# Fitting an antibody to a bacterial monooxygenase

This site on antibiotic biosynthesis monooxygenase from a Clostridiaceae bacterium poses a mixed chemical problem. Nonpolar side chains from helices and strands lie beside acidic and basic ones, so an antibody must cover the greasy surface without burying unpartnered charges. All structures and outcomes here are computed, and none has experimental confirmation.

Target sequence: MKTIIADFKVMPNKLEQFLSLAKELHSKTLTEEGNVSYIFCKKPDSTYDFAFFEVWHDDLAIEKHNRSEHFTRLIPQMVELCEGEPIVQMYEVYNFEAD

Starting antibody Fv: VH: QVQLQQSRAELARPGASVKMSCKASGYNFLAFETQWVKQRPGQALEWIGYIFPFWGMTKNNQKFKDKATLTADKSSSTAYMQLSSLTSDDSAVYYCARYGGALEYWGQGTTLTVSS VL: DIVLTQSPAILSVTPGDSVSLSCRASQSEDDFLHWYQQRSHESPRLLITYDNSLASGIPSRFSGNGSGTDFTLNINSVETEDFGMYFCQQDDVTPLTFGGGTKLEIK

Predicted complex (target, then binder):
Amino acid sequence: MKTIIADFKVMPNKLEQFLSLAKELHSKTLTEEGNVSYIFCKKPDSTYDFAFFEVWHDDLAIEKHNRSEHFTRLIPQMVELCEGEPIVQMYEVYNFEAD
Amino acid sequence: QVQLQQSRAELARPGASVKMSCKASGYNFLAFETQWVKQRPGQALEWIGYIFPFWGMTKNNQKFKDKATLTADKSSSTAYMQLSSLTSDDSAVYYCARYGGALEYWGQGTTLTVSS
Amino acid sequence: DIVLTQSPAILSVTPGDSVSLSCRASQSEDDFLHWYQQRSHESPRLLITYDNSLASGIPSRFSGNGSGTDFTLNINSVETEDFGMYFCQQDDVTPLTFGGGTKLEIK
């Protein structure tokens, strides 16, 4: 299982447009068989800092997501509404049962 | 306007390596896959693999696993493909293309000729 | 790997004729099949995406249809600029694969 945190810093005058795109991306991503969790969050003390907290079954699920109609259409538009690059961090779920 | 500018034609000897470039302009290079395709004269297109800078991910067709190495430089919006241990079978035109649901934008191709 | 078999290999026609090009997939492929045109000495050009959607800037004389394993590219009233190679492609399953092509040539 893989977890992803994708951070977006939205340009001040682009918030409404970004949130509209993020809403559609969120709802369509939840229909993907390989998606375990897909949560859109706002930083508590910021108007313009958002993140997706994502859990995927495996790398194949992420690859299928990257090629989906909604990802390929929506992500480029969302990135253009942000200051700088989005920050994307990927983690593997840790198994504490090793002992 | 979206443009993919590929490096110039290469002439190489068997056993050498070459590194081709594909410079993107008119769009955010980070947000799209760059895919690589091989075409030998009069033959069909073969998918080599992709690089997706947004995720820092690459994937090669298993057929090209030991042949092609895909890299990118985000700061120059340039994708690279290195072909190693060249043989005459590697003589082909190589295309890069931007993937955004389909391969809508293509580079002009880089011709590689491998001869002794 | 998904094998795409195109037929016929060569179509010889006169401008103004209407033609259909066939692509058969070894597995069922819905909404993941695309069509490309390649004129001599040129890069491929996207014609049809998602089986039947016309790509931006492509004339309406091109259309796509089909589902499952059998797909068709239609060209109504072939024009002189339409001669060249036509390829189908699937992007459902890696490795991504192309058909062998159909050459459209002047009779």

Numbering runs sequentially along each chain. Initially, heavy-chain F52, F54 and W55 cover a largely nonpolar target patch around F71 and V88, while heavy-chain K59 pairs with target E63. Each mutant is built from the running best and compared with it.

## Heavy-chain P53L

Say we engineer heavy-chain P53L into the binder. Is the forecast a gain, a loss or no real change in binding?

Prediction: Gain. Neither residue holds a lasting contact with the target, so contacts do not explain this. Removing proline may let CDR-H2 settle more comfortably. This mutant becomes the running best.

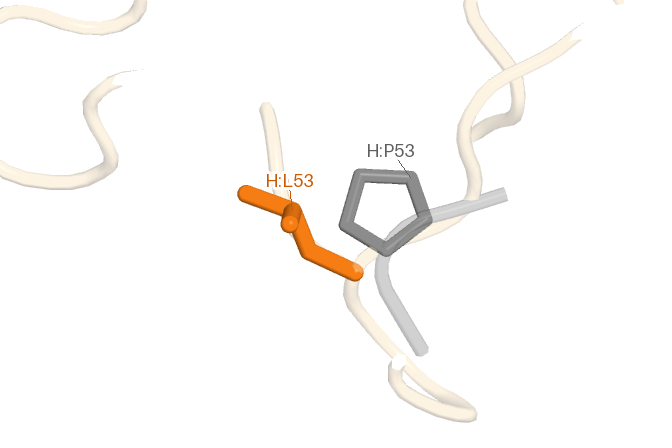
Heavy-chain P53L, with the old side chain gray and the new orange; target residues, blue in the close-ups, are too distant to appear here. Only one of the repeated predictions is pictured each time, with dashes for its possible hydrogen bonds; the text counts only contacts that most of the models share.

## Heavy-chain F54P and light-chain L96I

Is heavy-chain F54P with light-chain L96I expected to harm or help the complex?

Prediction: Harmful. In CDR-H2, F54 rests against target F8, F71, I75, V79 and P86, whereas proline only grazes P86 and V88. In CDR-L3, isoleucine keeps little of leucine's contact with target R67. Thinner coverage at either site could be responsible.

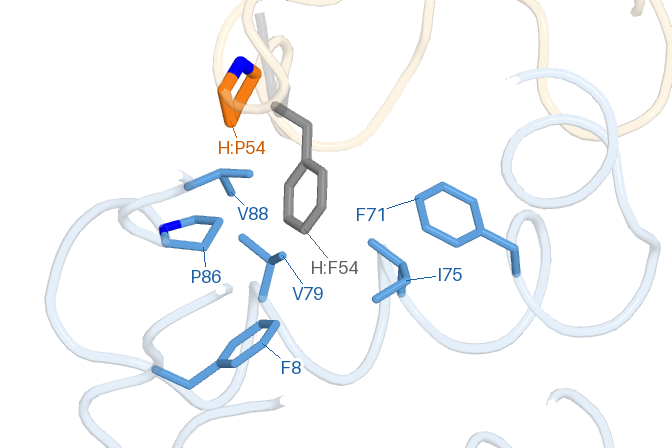
Heavy-chain F54P beside target F8, F71, I75, V79, P86 and V88.

## Heavy-chain F54I and light-chain L96E

Should heavy-chain F54I with light-chain L96E make a better or worse binder in the model?

Prediction: Neither; it stays comparable. Isoleucine retains only target V79 and P86, and heavy-chain W55 loses its hydrogen bond to target N66. Light-chain E96 forms a salt bridge with target R67, possibly offsetting those losses. The running best stands.

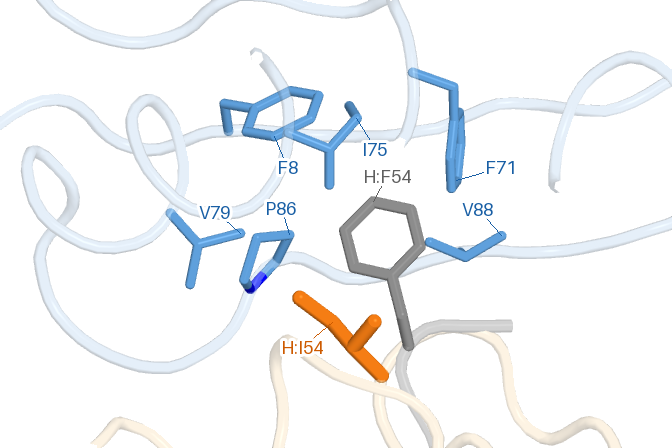
Heavy-chain F54I near target F71, I75, V79 and P86.

## Heavy-chain F32W and E33K, light-chain Y50R

What is the predicted effect on binding of heavy-chain F32W and E33K with light-chain Y50R?

Prediction: Negative. In CDR-H1, W32 keeps the contact with target P76, but K33 abandons a salt bridge to target R67 for target E63 and N66. Heavy-chain K59 loses its own bridge to that glutamate, suggesting competition between the lysines. Light-chain R50 trades contact with target E69 for a hydrogen bond to the backbone of target R67.

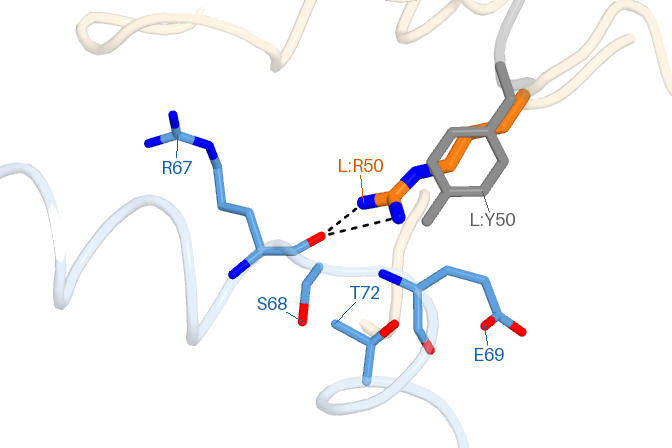
Light-chain Y50R beside target R67, S68, E69 and T72.

## Heavy-chain E33L and Y99D

Is predicted binding lost with heavy-chain E33L and Y99D?

Prediction: Yes, it declines sharply. No reliable bound arrangement emerges. Both original residues engage target R67, E33 by charge and Y99, in CDR-H3, by lying against it. The new aspartate apparently cannot make up for removing both.

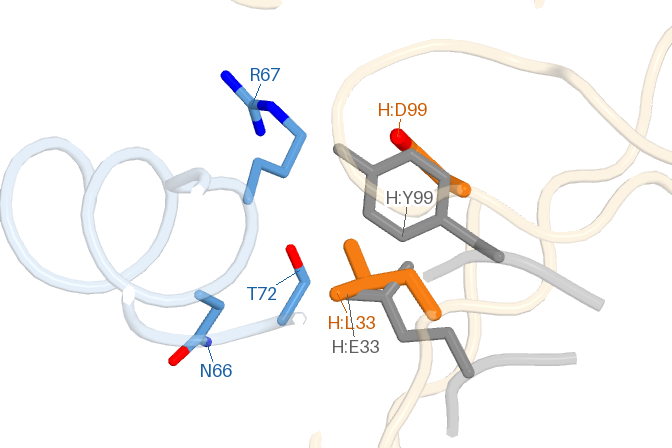
Heavy-chain Y99D and E33L with target N66, R67 and T72.

## Heavy-chain G101V and light-chain V93D

Suppose we introduce heavy-chain G101V and light-chain V93D. Does computed binding rise, fall or hold?

Prediction: It rises. Glycine in CDR-H3 only brushes target T72, while valine sits against target E69, plausibly filling spare space. Light-chain D93 just reaches target L60, where valine had no persistent contact. Heavy-chain E33 also nestles against target R67. The credit cannot be divided, and both changes enter the running best.

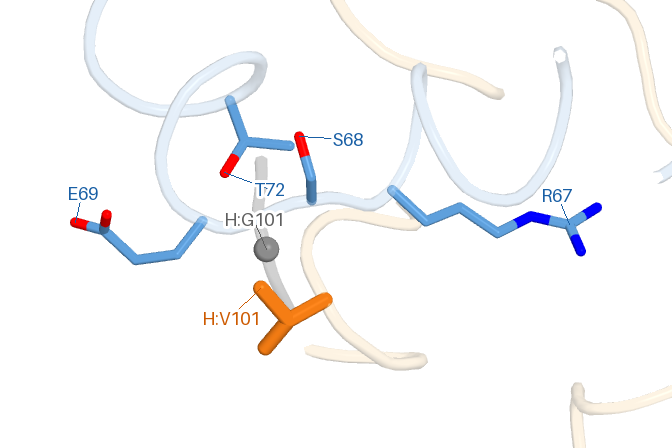
Heavy-chain G101V near target R67, S68, E69 and T72.

## Heavy-chain M57L and V101E

Are heavy-chain M57L and V101E predicted to harm or help the complex?

Prediction: Very harmful. In CDR-H2, methionine spans target I62 and M90, but leucine reaches only M90. Heavy-chain E101 still touches target E69, now probably with repulsion between the acids. Heavy-chain K59 also loses a salt bridge to target D59.

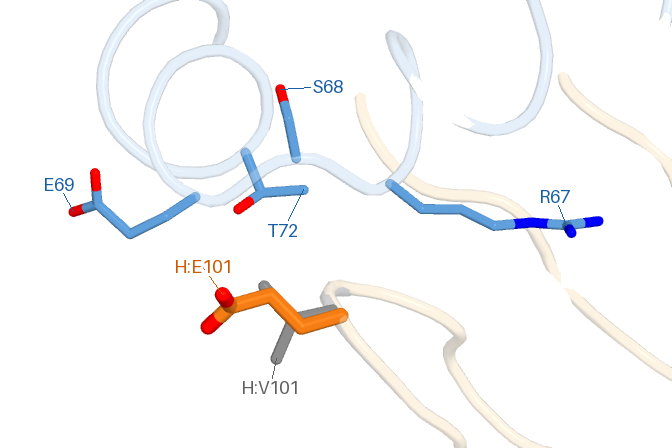
Heavy-chain V101E beside target R67, S68, E69 and T72.

## Heavy-chain E33Y and Y50K

Can you assess whether heavy-chain E33Y and Y50K give a better or worse modelled binder?

Prediction: A far worse binder. The model cannot place it with confidence. The changes remove E33's salt bridge to target R67 and the CDR-H2 tyrosine that touches and hydrogen-bonds to target E63. Lysine could in principle pair with that acid, but seemingly offers no rescue.

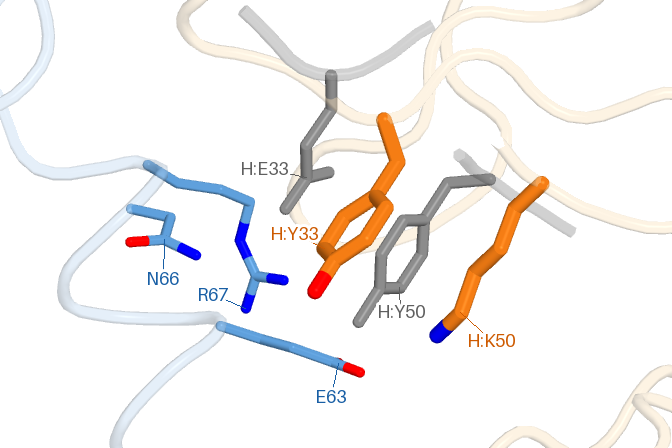
Heavy-chain E33Y and Y50K with target E63, N66 and R67.

## Heavy-chain F54L and light-chain T94I

What is the expected effect on binding of heavy-chain F54L with light-chain T94I?

Prediction: Neutral. Leucine keeps target P86 and exchanges F71 and I75 for V88. In CDR-L3, isoleucine touches target E63 but cannot supply threonine's hydrogen bond. The changes may each matter little, or may cancel. Neither is carried forward from this mutant.

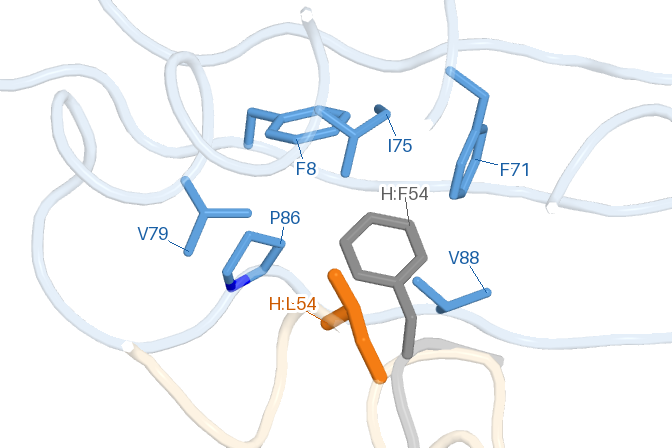
Heavy-chain F54L near target F71, I75, P86 and V88.

## Heavy-chain F32I and E33M

Does modelled binding suffer with heavy-chain F32I and E33M?

Prediction: Yes, severely. The complex has no dependable geometry. The F32 ring had covered target T72 and P76, and methionine, though similar to glutamate in reach, lacks the charge to pair with target R67. Either change could contribute.

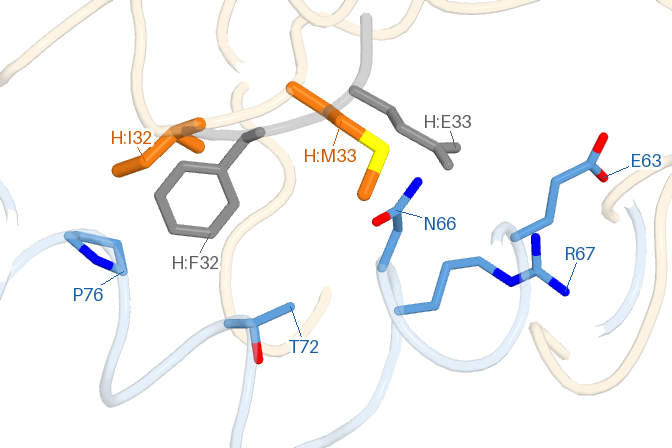
Heavy-chain E33M and F32I near target R67, T72 and P76.

## Heavy-chain Q35Y and M57H, light-chain D92Q

Say we install heavy-chain Q35Y and M57H with light-chain D92Q. Should we expect gain, loss or no real change in binding?

Prediction: A large loss. The docking becomes uncertain. Tyrosine adds bulk where Q35 skimmed target R67, and polar histidine replaces the methionine against target I62 and M90. Glutamine in CDR-L3 cannot keep D92's salt bridge to target K64. No single culprit can be identified.

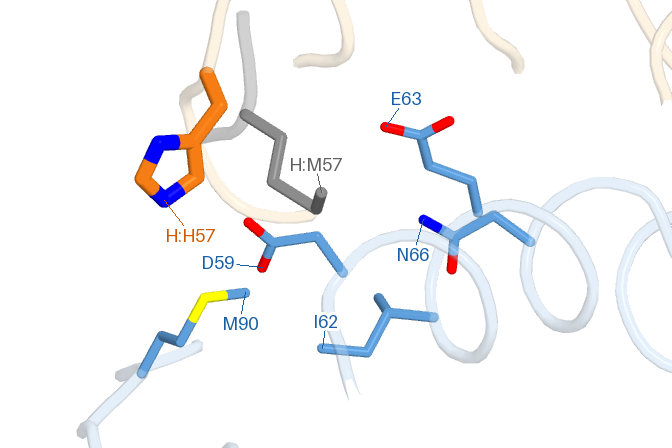
Heavy-chain M57H near target I62, E63 and M90.

## Heavy-chain F54A and V101E

Are heavy-chain F54A and V101E computed to be harmful or helpful?

Prediction: Strongly harmful. Alanine keeps target P86 but gives up F71 and I75, and heavy-chain E101 puts negative charge close to target E69. Both mutants containing V101E fare far worse, which suggests repulsion, although neither isolates it.

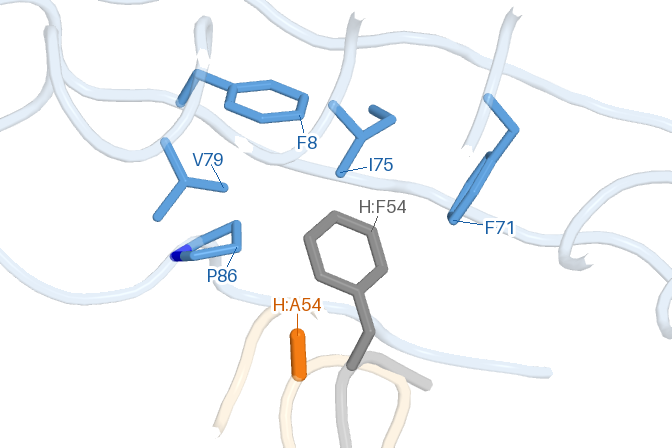
Heavy-chain F54A beside target F71, I75 and P86.

## Heavy-chain F54L and light-chain D51A

Does heavy-chain F54L with light-chain D51A make a better or worse predicted binder?

Prediction: A better binder. Leucine again shifts from target F71 and I75 toward V88, keeping P86. Neither residue at light-chain 51, in CDR-L2, regularly meets the target. Since F54L with light-chain T94I is neutral, either D51A helps indirectly or T94I masks a benefit from leucine. This mutant becomes the running best.

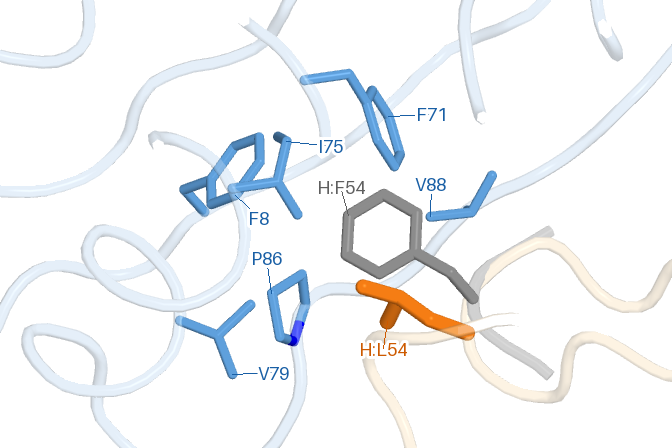
Heavy-chain F54L among target F71, I75, P86 and V88.

## Heavy-chain E33Q and M57E

How do heavy-chain E33Q and M57E affect computed binding?

Prediction: Negatively. Glutamine resembles glutamate in shape, yet loses the salt bridge and only glances off target N66 and R67. Heavy-chain E57 leaves target I62 and M90 and lies near the like-charged target E63, which loses its hydrogen bond from heavy-chain Y50. Both changes plausibly spoil the charge match.

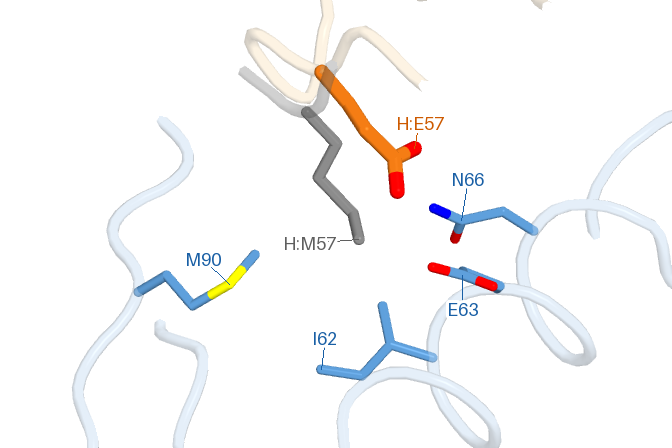
Heavy-chain M57E near target I62, E63, N66 and M90.

## Heavy-chain N28T, L30I and W55M

Is binding expected to drop with heavy-chain N28T, L30I and W55M?

Prediction: No, it improves. In CDR-H1, threonine preserves the hydrogen bond to target E80 and adds contact with V79, while isoleucine stays against target E85. Methionine covers target N66, F71 and V88 as tryptophan did, so the ring appears dispensable here. The added contact may help, but the changes are not tested separately. All are kept.

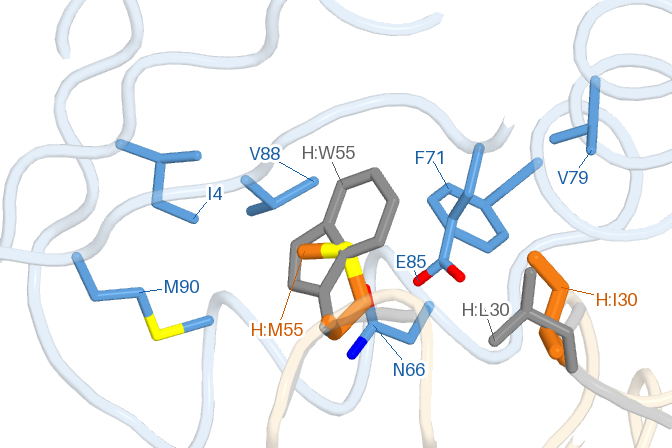
Heavy-chain W55M and L30I with target N66, F71, E85 and V88.

## What this target wants

That last mutant is the overall best, predicted to bind far better than the start, with a confidently modelled interface. It carries heavy-chain N28T, L30I, P53L, F54L, W55M and G101V, plus light-chain D51A and V93D.

Final antibody Fv: VH: QVQLQQSRAELARPGASVKMSCKASGYTFIAFETQWVKQRPGQALEWIGYIFLLMGMTKNNQKFKDKATLTADKSSSTAYMQLSSLTSDDSAVYYCARYGVALEYWGQGTTLTVSS VL: DIVLTQSPAILSVTPGDSVSLSCRASQSEDDFLHWYQQRSHESPRLLITYANSLASGIPSRFSGNGSGTDFTLNINSVETEDFGMYFCQQDDDTPLTFGGGTKLEIK

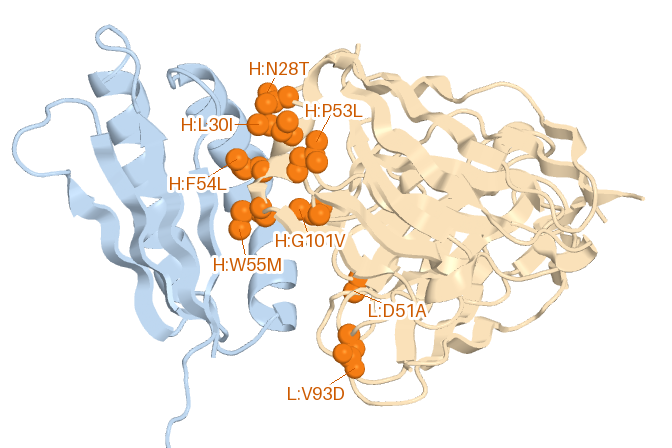
The final complex, with the target pale blue, the binder pale orange and side chains that differ from the start as orange spheres.

The predictions favor nonpolar coverage from heavy-chain CDR-H2: F52 and M55 against target F71, L54 against target P86 and V88, and M57 across target I62 and M90. Aliphatic side chains can serve at heavy-chain 54 and 55. Nearby, the favored design sets heavy-chain F32 against target P76, T28 against target V79 and E80, and V101 against target E69.

They also favor matched polar partners. Target R67 takes heavy-chain E33 and Y99, and target K64 takes light-chain D92. Target E63 pairs with heavy-chain K59 and accepts hydrogen bonds from heavy-chain Y50 and light-chain T94, while target E85 pairs with heavy-chain framework K74.

Because most changes come in groups, the cautions are inferences. The predictions argue against replacing heavy-chain E33 or M57, placing an acid at heavy-chain 101, or shrinking heavy-chain 54 to alanine or proline.